# Mutating a minibinder against a bacterial thioredoxin domain-containing protein

The target was a thioredoxin domain-containing protein from bacteria, or possibly one domain of it.

Target sequence: MKKVFIFIALMGVFFSVEAQNAAPKIYNPNANAQEQLEDAIAKAKVENKNVFIQIGGNWCVWCLRFNELVNADKNLNSLLNNNFVVVHLNYSKENKNEVILKQLEFPQRFGFPVFVILDQNGKRIHTQNSVYLESGDGHDAEKVSDFLKAWAPAALDPKNYKY

The binder was an 84-residue minibinder with three helices.

Starting sequence: NSHRREEEEKEEARRLKMTAKILPYALAFKIKQSGNETPESEAILEGFRAQIDYGRKLAENGRYEEAKRLYRFLIAILEALLAQ

Predicted complex (target, then binder):
């Protein structure tokens, strides 16, 4: 690998480094949602994962709480990253992503956050109203764990089930 | 007719884009499994993804042959890297 990277650099292959903005917030209203989903599906196919779409915005306290929970809880973080490619799909005054949300059959009807699961071929296999995952002023880690396990690739693999 | 031909060119460019998009992730996975992840390897992978996005912009502006040539070039390089 090292020799090939050096060779590519010497051959003038386009290694343009795009200027990076300051670290973005969790949701990016300027992101191209179609490209976000295409990239996630491509990565999910390579890594043998499903796609987990968290639909919401930086204005949404419950969306931020959910993201904090799954990043801070070691068990949830492992479940999520081992089984899913995560997409934070923006919905905000600046960009409501109406074309993508129509393609996903209007998950925003459940409020925010709302979760959509795609398989590695991009087929939508689930929409989850986050209310069913709540406890008190946040989300219930055990309910979230059960949800992630239920929609992980292994849960949908026929060879894990006897007749 | 020209409308059907344009739609065929656009679809061909899209198929090549999707093929090209998979390969940097496959390369990243291989690099990770070999223990060779570095900031330099990540920058090179980001460069490939940026070039694929440039191909998308070419296609959006109707420059389908340029987009297809770029994607084929990137695919060839990425497949050579994966063969190592």
């Amino acid at each position: 690998m090292k020799k090939v990277f050096i060779f590519i650099a010497l051959m003038g292959v386009f290694f343009s480094v795009e200027a990076q903005n300051a670290a973005p917030k969790i949701y990016n209203p300027n992101a191209n949602a179609q490209e976000q989903l295409e990239d996630a599906i491509a990565k999910a196919k390579v890594e043998n994962k499903n796609v987990f779409i968290q639909i919401g915005g930086n204005w949404c306290v419950w969306c931020l709480r959910f993201n904090e929970l799954v990043n801070a809880d070691k068990n949830l973080n492992s479940l999520l990253n081992n089984n899913f490619v995560v997409v934070h799909l923006n919905y905000s005054k600046e960009n409501k992503n109406e074309v993508i949300l129509k393609q996903l059959e209007f998950p925003q009807r459940f409020g925010f956050p709302v979760f959509v699961i795609l398989d590695q071929n991009g087929k939508r296999i689930h929409t989850q109203n986050s209310v069913y995952l709540e406890s008190g002023d946040g989300h219930d880690a055990e309910k979230v764990s059960d949800f992630l396990k239920a929609w992980a690739p292994a849960a949908l693999d026929p060879k894990n089930y006897k007749y | 007719n020209s409308h059907r031909r344009e739609e065929e060119e656009k679809e061909e460019a899209r198929r090549l884009k999707m093929t090209a998009k998979i390969l940097p992730y496959a390369l990243a996975f291989k690099i990770k499994q070999s223990g060779n992840e570095t900031p330099e390897s990540e920058a090179i992978l980001e460069g490939f993804r940026a070039q694929i996005d440039y191909g998308r912009k070419l296609a959006e502006n109707g420059r389908y042959e340029e987009a297809k040539r770029l994607y084929r070039f990137l695919i060839a390089i990425l497949e050579a890297l994966l063969a190592q």

The site had two parts: the target's greasy N-terminal stretch, from Met1 to Ser16, and a target helix presenting acidic Glu35, Glu38 and Asp39, followed by Ala42, Lys43, Lys45 and Val46. Every structure and outcome below reflects a computer model's view of the interface, with nothing measured in a lab. Each mutant was built from and compared with the best design so far, called the reference. Mutations were always in the binder.

## 1. Ala26Ile and Leu27Ser

In the binder's first helix, Ala26 rested against target Val46 and Leu27 against target Met1. Modelled in complex with the target, the Ala26Ile/Leu27Ser mutant was seemingly a far weaker binder, and it was dropped. It could not be placed reliably on the target. Isoleucine may have crowded a tight spot, or serine may have given up a useful hydrophobic contact.

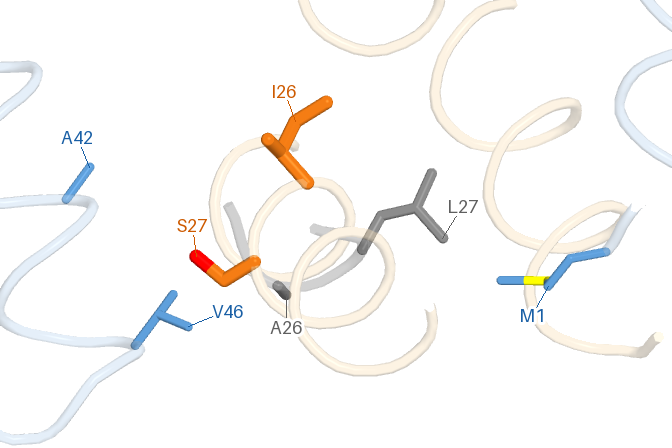
Ala26Ile and Leu27Ser laid onto the earlier pose near target Met1, Ala42 and Val46, with old side chains gray, new ones orange and target residues blue. These views use one predicted model apiece and draw its polar contacts as dashes; some don't hold up in repeat predictions, and the text doesn't count them.

## 2. Phe29Leu and Gln51Met

Binder Phe29 lay against target Val46, while Gln51, in the second helix, touched target Phe14. Together, Phe29Leu and Gln51Met strengthened predicted binding, and this mutant became the reference. The binder shifted: Leu29 kept target Val46, Met51 met target Phe15, binder Phe73 reached target Met11, and binder Tyr25 left target Asp39. Methionine plausibly suited these greasy surroundings, but neither mutation could be credited alone.

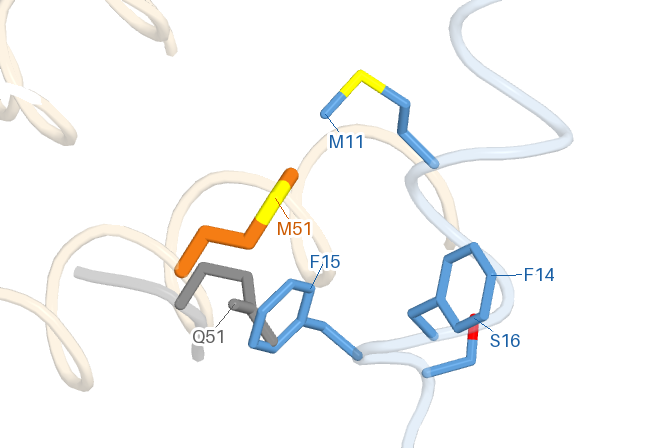
Gln51Met beside target Met11, Phe14, Phe15 and Ser16.

## 3. Lys17Phe and Leu29Gly

Binder Lys17 formed salt bridges with target Glu35 and Glu38, and Leu29, farther along the first helix, covered target Val46. Basically, Lys17Phe with Leu29Gly pushed predicted binding sharply downward. No trustworthy arrangement emerged. Phenylalanine cannot pair with acids, and glycine tends to destabilize helices, so either could have been responsible.

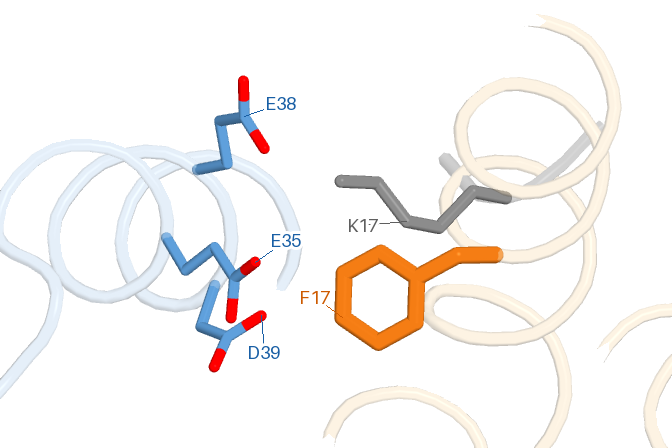
Lys17Phe near target Glu35, Glu38 and Asp39.

## 4. Tyr25Asp and Leu81Val

Binder Tyr25 spread across target Ala42, Lys43 and Val46, and Leu81, in the third helix, touched target Val4. Engineered into the reference, Tyr25Asp and Leu81Val greatly loosened modelled binding. The binder's position became uncertain. One likely problem was trading a broad ring for a short acid near target Asp39, although the shorter reach of valine could also have hurt.

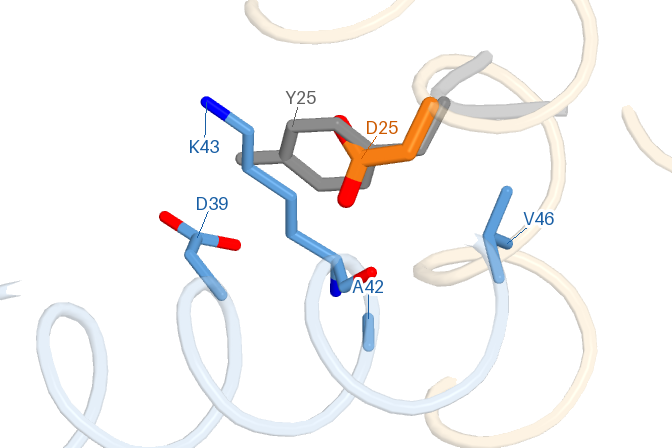
Tyr25Asp overlaid on the earlier pose, with target Asp39, Ala42, Lys43 and Val46.

## 5. Ala50Val and Tyr54Phe

Ala50 and Tyr54, in the binder's second helix, only grazed target Phe15. Relative to the reference, Ala50Val and Tyr54Phe made the predicted interaction neither stronger nor weaker, and they were not kept. Neither new residue held a steady contact, and binder Leu81 lost target Val4. Both positions were probably too peripheral for extra hydrophobicity to help.

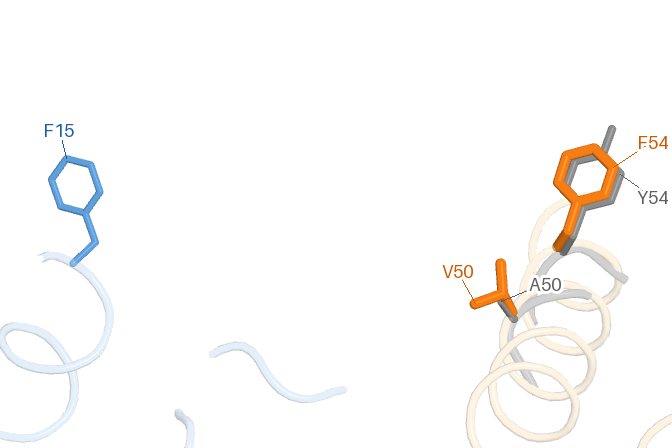
Ala50Val and Tyr54Phe alongside target Phe15.

## 6. Lys21Asn and Gly47Tyr

From the binder's first helix, Lys21 formed salt bridges with target Glu35, Glu38 and Asp39, while Gly47 in the second brushed target Phe15. In the model, the Lys21Asn/Gly47Tyr mutant looked like a much weaker binder. It found no dependable placement. Short, neutral asparagine presumably could not replace lysine among the acids, and a bulky tyrosine may have added crowding.

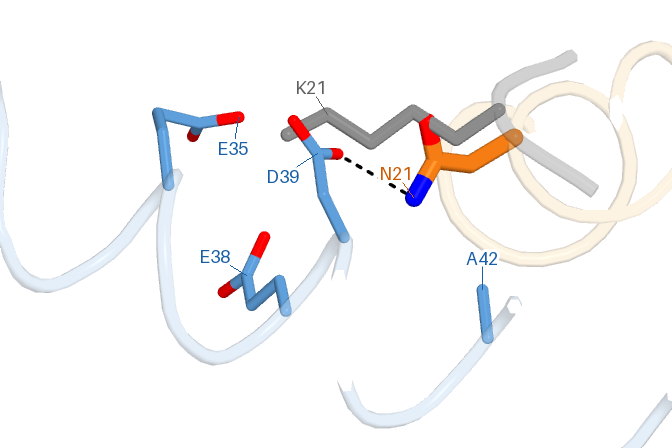
Lys21Asn with target Glu35, Glu38, Asp39 and Ala42.

## 7. Met51Gln and Asn61Ala

Binder Met51 leaned on target Phe15, whereas Asn61, later in the same helix, had no stable partner. Met51Gln and Asn61Ala left predicted binding about as it was, so the reference kept its methionine. Gln51 still touched target Phe15, though the binder shifted and its Phe73 lost target Met11. This suggested that methionine alone had not explained the gain in mutant 2.

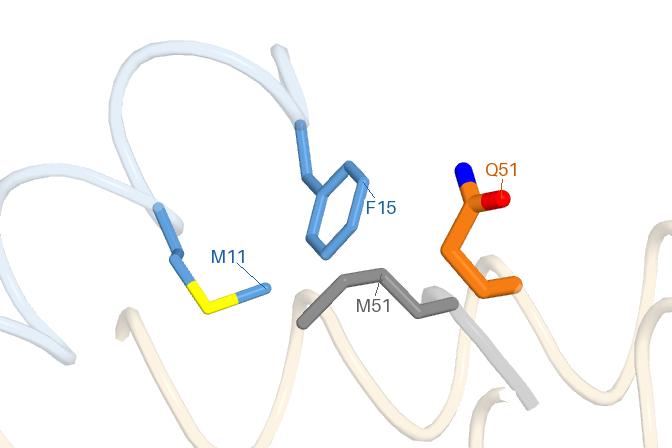
Met51Gln next to target Met11 and Phe15.

## 8. Pro24Arg and Tyr25Phe

Pro24 sat within the binder's first helix without a lasting target contact, and its neighbour Tyr25 covered target Ala42, Lys43 and Val46. Pro24Arg with Tyr25Phe pushed computed binding upward, and both were carried forward into a new reference.

Arg24 found no steady partner, while Phe25 kept the ring's contacts and added target Asp39. As the binder shifted, its Glu46 met target Gly12, its Ile77 met target Val4, and its Met51 traded target Phe15 for Ile8. Binder Phe73 and Leu81 lost target Met11 and Val4, respectively. Replacing a proline may have regularized the helix, though that mutation was never tested alone.

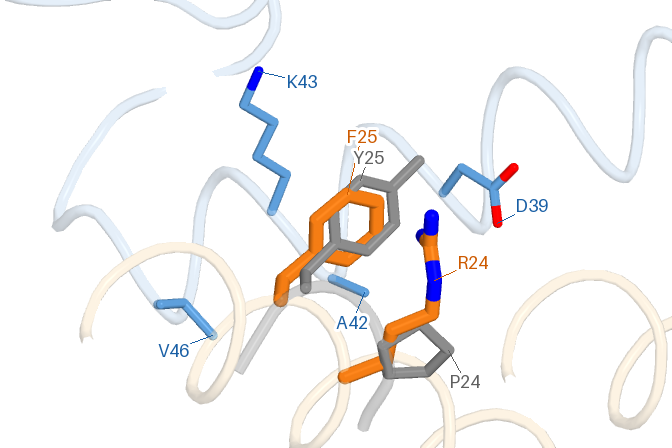
Pro24Arg and Tyr25Phe with target Asp39, Ala42, Lys43 and Val46.

## 9. Phe25His and Glu46Asp

Binder Phe25 lay over target Asp39, Ala42, Lys43 and Val46, and binder Glu46 touched target Gly12. Built into the reference, Phe25His and Glu46Asp roughly preserved predicted binding and were not adopted. His25 hydrogen-bonded to the backbone of target Asp39 and kept the ring's other partners. Asp46 fell out of contact, binder Lys21 lost its bridge to target Glu38, and binder Ile44 left target Ala9. A polar ring apparently served at position 25 too.

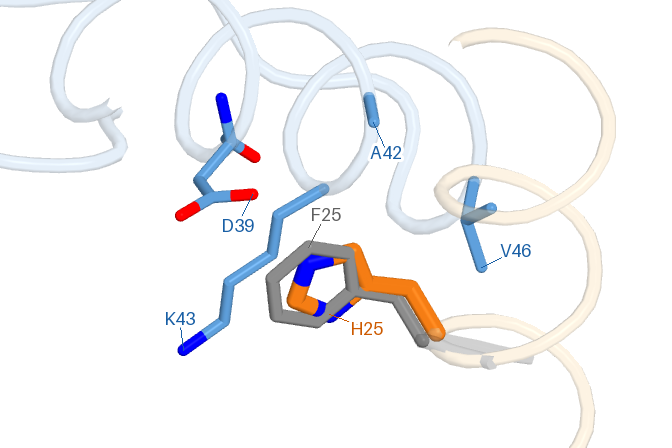
Phe25His beside target Asp39, Ala42, Lys43 and Val46.

## 10. Ile22Val and Leu29Asp

Binder Ile22 sat against target Ala42 and Lys45, and Leu29 against target Val46. Compared with the reference, which stayed in place, Ile22Val and Leu29Asp made the modelled interaction no stronger or weaker. Val22 kept the same partners, and Asp29 still touched target Val46 despite the like charge of target Glu47 nearby. Position 29 therefore seemed not to need a hydrophobic side chain.

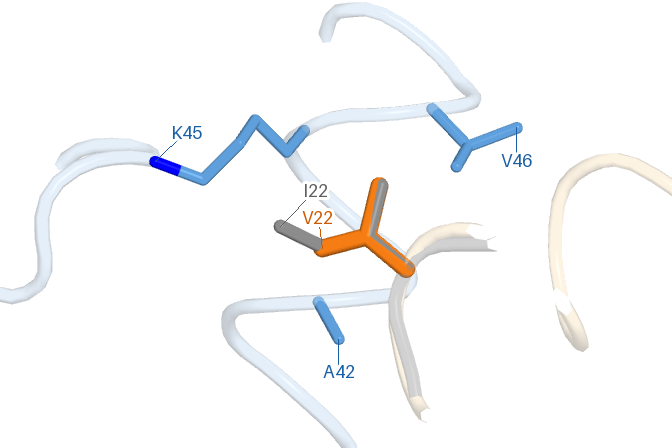
Ile22Val near target Ala42, Lys45 and Val46.

## 11. Phe25Tyr and Tyr71Phe

Binder Phe25 covered the target patch from Asp39 to Val46, while Tyr71, in the third helix, made no regular contact. The modelled Phe25Tyr/Tyr71Phe mutant was seemingly no different as a binder and was set aside. Tyr25 covered the same patch, Phe71 stayed unengaged, and binder Lys21 added packing against target Asp39. The hydroxyl at position 25 appeared to matter little, hinting that Pro24Arg had contributed in mutant 8.

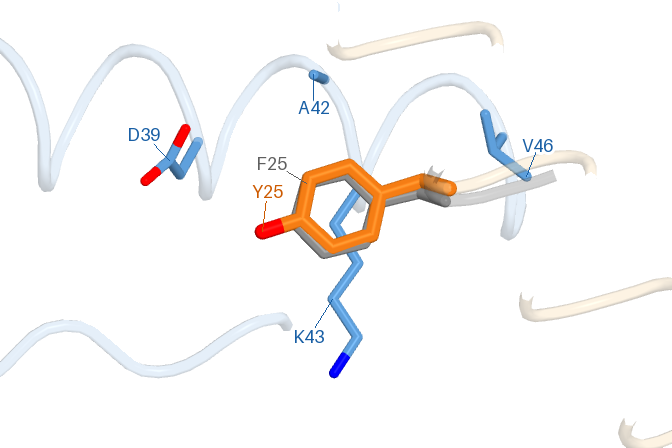
Phe25Tyr with target Asp39, Ala42, Lys43 and Val46.

## 12. Arg14Leu and Phe25Leu

Arg14, in the binder's first helix, had no consistent target contact, while Phe25 spanned target Asp39, Ala42, Lys43 and Val46. Arg14Leu and Phe25Leu weakened predicted binding. Leu14 grazed target Glu38, and Leu25 no longer reached target Asp39. Binder Met18 gained target Ile41, but binder Ala26 and Ile44 lost target Val46 and Ala9. Leucine may have fitted less well than a flat ring, or removing a positive charge near the target's acids may have hurt.

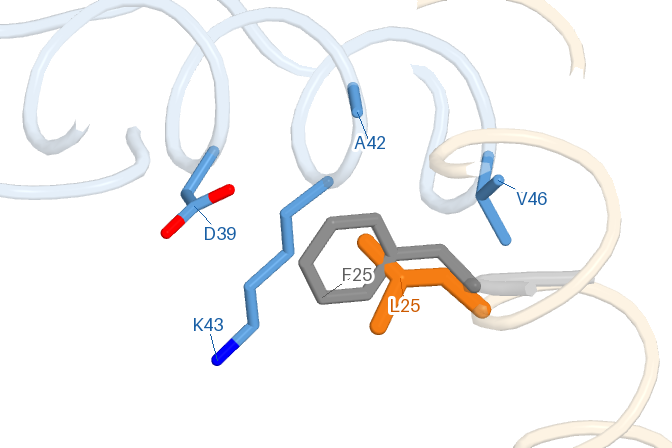
Phe25Leu alongside target Asp39, Ala42, Lys43 and Val46.

## 13. Glu46Asp and Leu81Arg

Binder Glu46 touched target Gly12, and Leu81 now rested on target Phe5. In short, Glu46Asp with Leu81Arg drove expected binding steeply downward. The model gave no reliable complex. Since Glu46Asp had been tolerated in mutant 9, the likelier cause was arginine bringing a charge to the target's hydrophobic N-terminal helix.

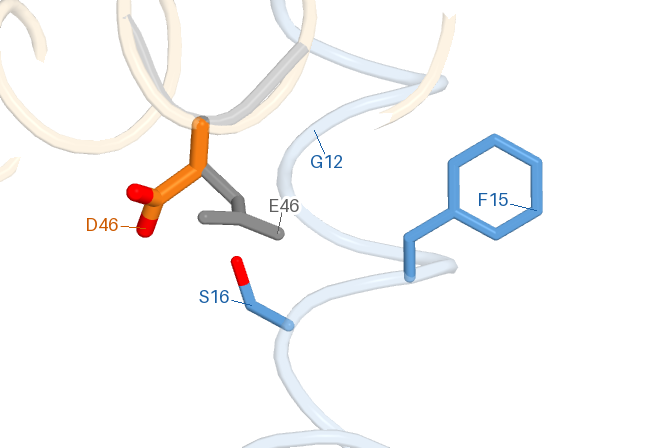
Glu46Asp superimposed on the earlier pose, near target Gly12, Phe15 and Ser16.

## 14. Arg14Thr and Lys21Asn

Binder Arg14 lacked a steady partner, whereas Lys21 paired with target Glu35, Glu38 and Asp39. Introduced into the reference, Arg14Thr and Lys21Asn loosened predicted binding severely. Thr14 stayed unengaged, and Asn21 only skimmed target Asp39 and Ala42. Binder Met18 lost target Glu38, while binder Arg24 and Arg56 formed salt bridges with target Asp39 and Glu35, respectively. Taken with mutant 6, this pointed to Lys21 as an anchor that the new bridges could not replace.

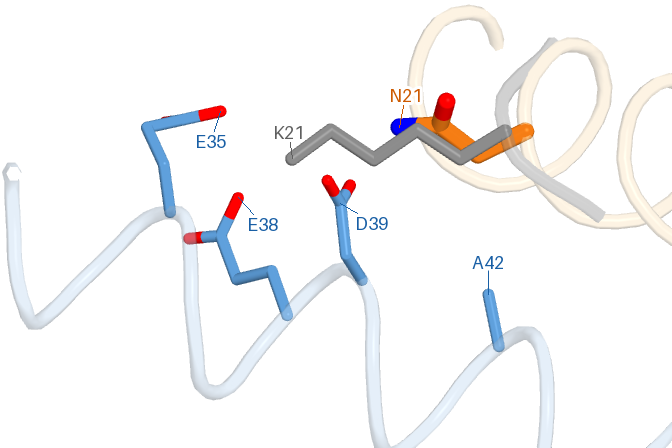
Lys21Asn near target Glu35, Glu38, Asp39 and Ala42.

## 15. Ile22Tyr and Ala50Ile

Binder Ile22 contacted target Ala42 and Lys45, and Ala50 lay against target Phe15. Relative to the reference, Ile22Tyr and Ala50Ile left the computed interaction about equally strong, and neither was retained. Tyr22 touched target Lys45 and Val46, Ile50 kept target Phe15, and binder Ile44 and Ala80 picked up target Phe5 and Met1. Both mutated positions seemed to have room for bulk without rewarding it.

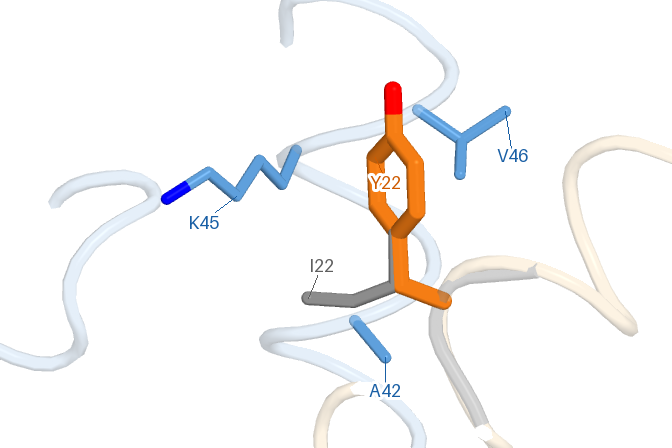
Ile22Tyr beside target Ala42, Lys45 and Val46.

## 16. Phe25Tyr and Leu29Phe

These mutations restored starting residues where binder Phe25 covered the target patch around Ala42 and Leu29 touched target Val46. Modelled with the target, the Phe25Tyr/Leu29Phe mutant seemed to bind much like the reference, which was retained. Tyr25 kept the patch, Phe29 reached target Val46 and Glu47, and binder Met51 lost target Ile8. The earlier gains apparently did not depend on keeping Phe25 and Leu29.

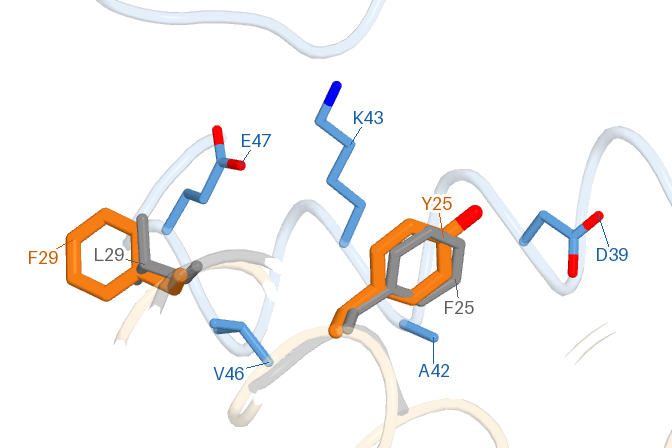
Phe25Tyr and Leu29Phe with target Asp39, Ala42, Lys43, Val46 and Glu47.

## 17. Arg14Lys and Ala80Trp

Binder Arg14 made no lasting contact, and Ala80, late in the third helix, just brushed target Met1. Arg14Lys and Ala80Trp greatly weakened predicted binding. Lys14 remained unengaged and Trp80 settled against target Met1, while binder Ile44 gained target Phe5 and binder Ile77 lost target Val4. These contacts did not explain so large a drop. Tryptophan may have disturbed the third helix's fit, but every mutant that replaced Arg14 fared worse, so that position could not be cleared.

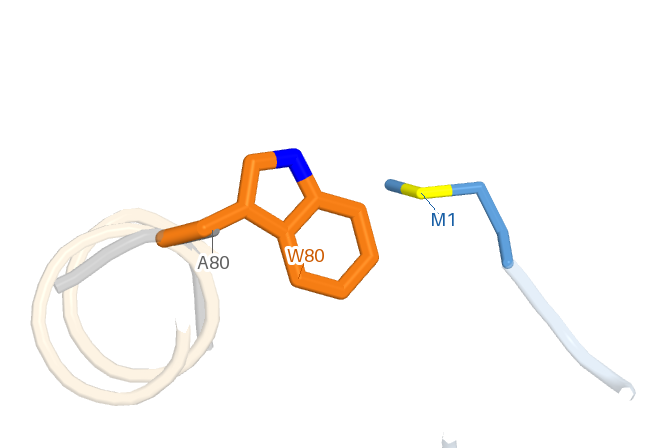
Ala80Trp next to target Met1.

## 18. Ala26Ser and Phe48Arg

Binder Ala26 nestled against target Val46, and Phe48, in the second helix, against target Ile8. Ala26Ser with Phe48Arg sent predicted binding far downward. No convincing placement remained. Both mutations put polar groups at hydrophobic contacts, and the charged arginine was plausibly the more disruptive, though their effects were not separated.

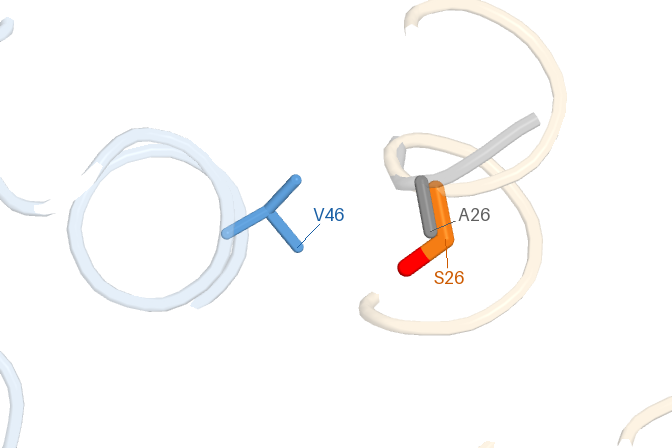
Ala26Ser beside target Val46.

## The best design and what this target wants

The best design was mutant 8, carrying Pro24Arg, Tyr25Phe, Phe29Leu and Gln51Met. Its interface was confidently modelled, and it was predicted to bind far better than the starting design.

Final sequence: NSHRREEEEKEEARRLKMTAKILRFALALKIKQSGNETPESEAILEGFRAMIDYGRKLAENGRYEEAKRLYRFLIAILEALLAQ

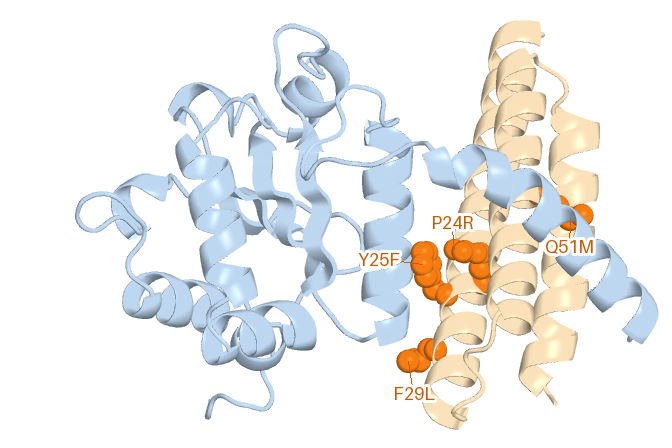
The whole final complex, with the target pale blue, the binder pale orange and side chains that differ from the start shown as orange spheres.

Because mutations came in pairs, preferences at single positions remain inferences. Facing target Glu35, Glu38 and Asp39, the predictions favored long, positively charged binder side chains, most clearly Lys21 and probably Lys17. Over target Ala42, Lys43 and Val46, they favored a flat ring at binder position 25, whether phenylalanine, tyrosine or histidine. Beside it, they leaned toward a small alanine at 26 and helix-friendly arginine over proline at 24.

Against the target's N-terminal helix, the predictions favored a hydrophobic face: binder Phe48 on target Ile8, Ile77 on target Val4, and Leu81 on target Phe5. Binder Met51 joined that face at target Phe7, Ile8 and Met11, although glutamine had been tolerated in an earlier pose. Binder positions 22, 29 and 50 accepted varied side chains.

The changes to avoid, going by the predictions, were removing the binder's lysines that faced the acids, losing the ring at 25, and putting a charge at 48 or 81. Added bulk at 26, 47 or 80, serine at 26 or 27, glycine at 29 and replacement of Arg14 also deserved caution, since each appeared only in mutants expected to bind more weakly.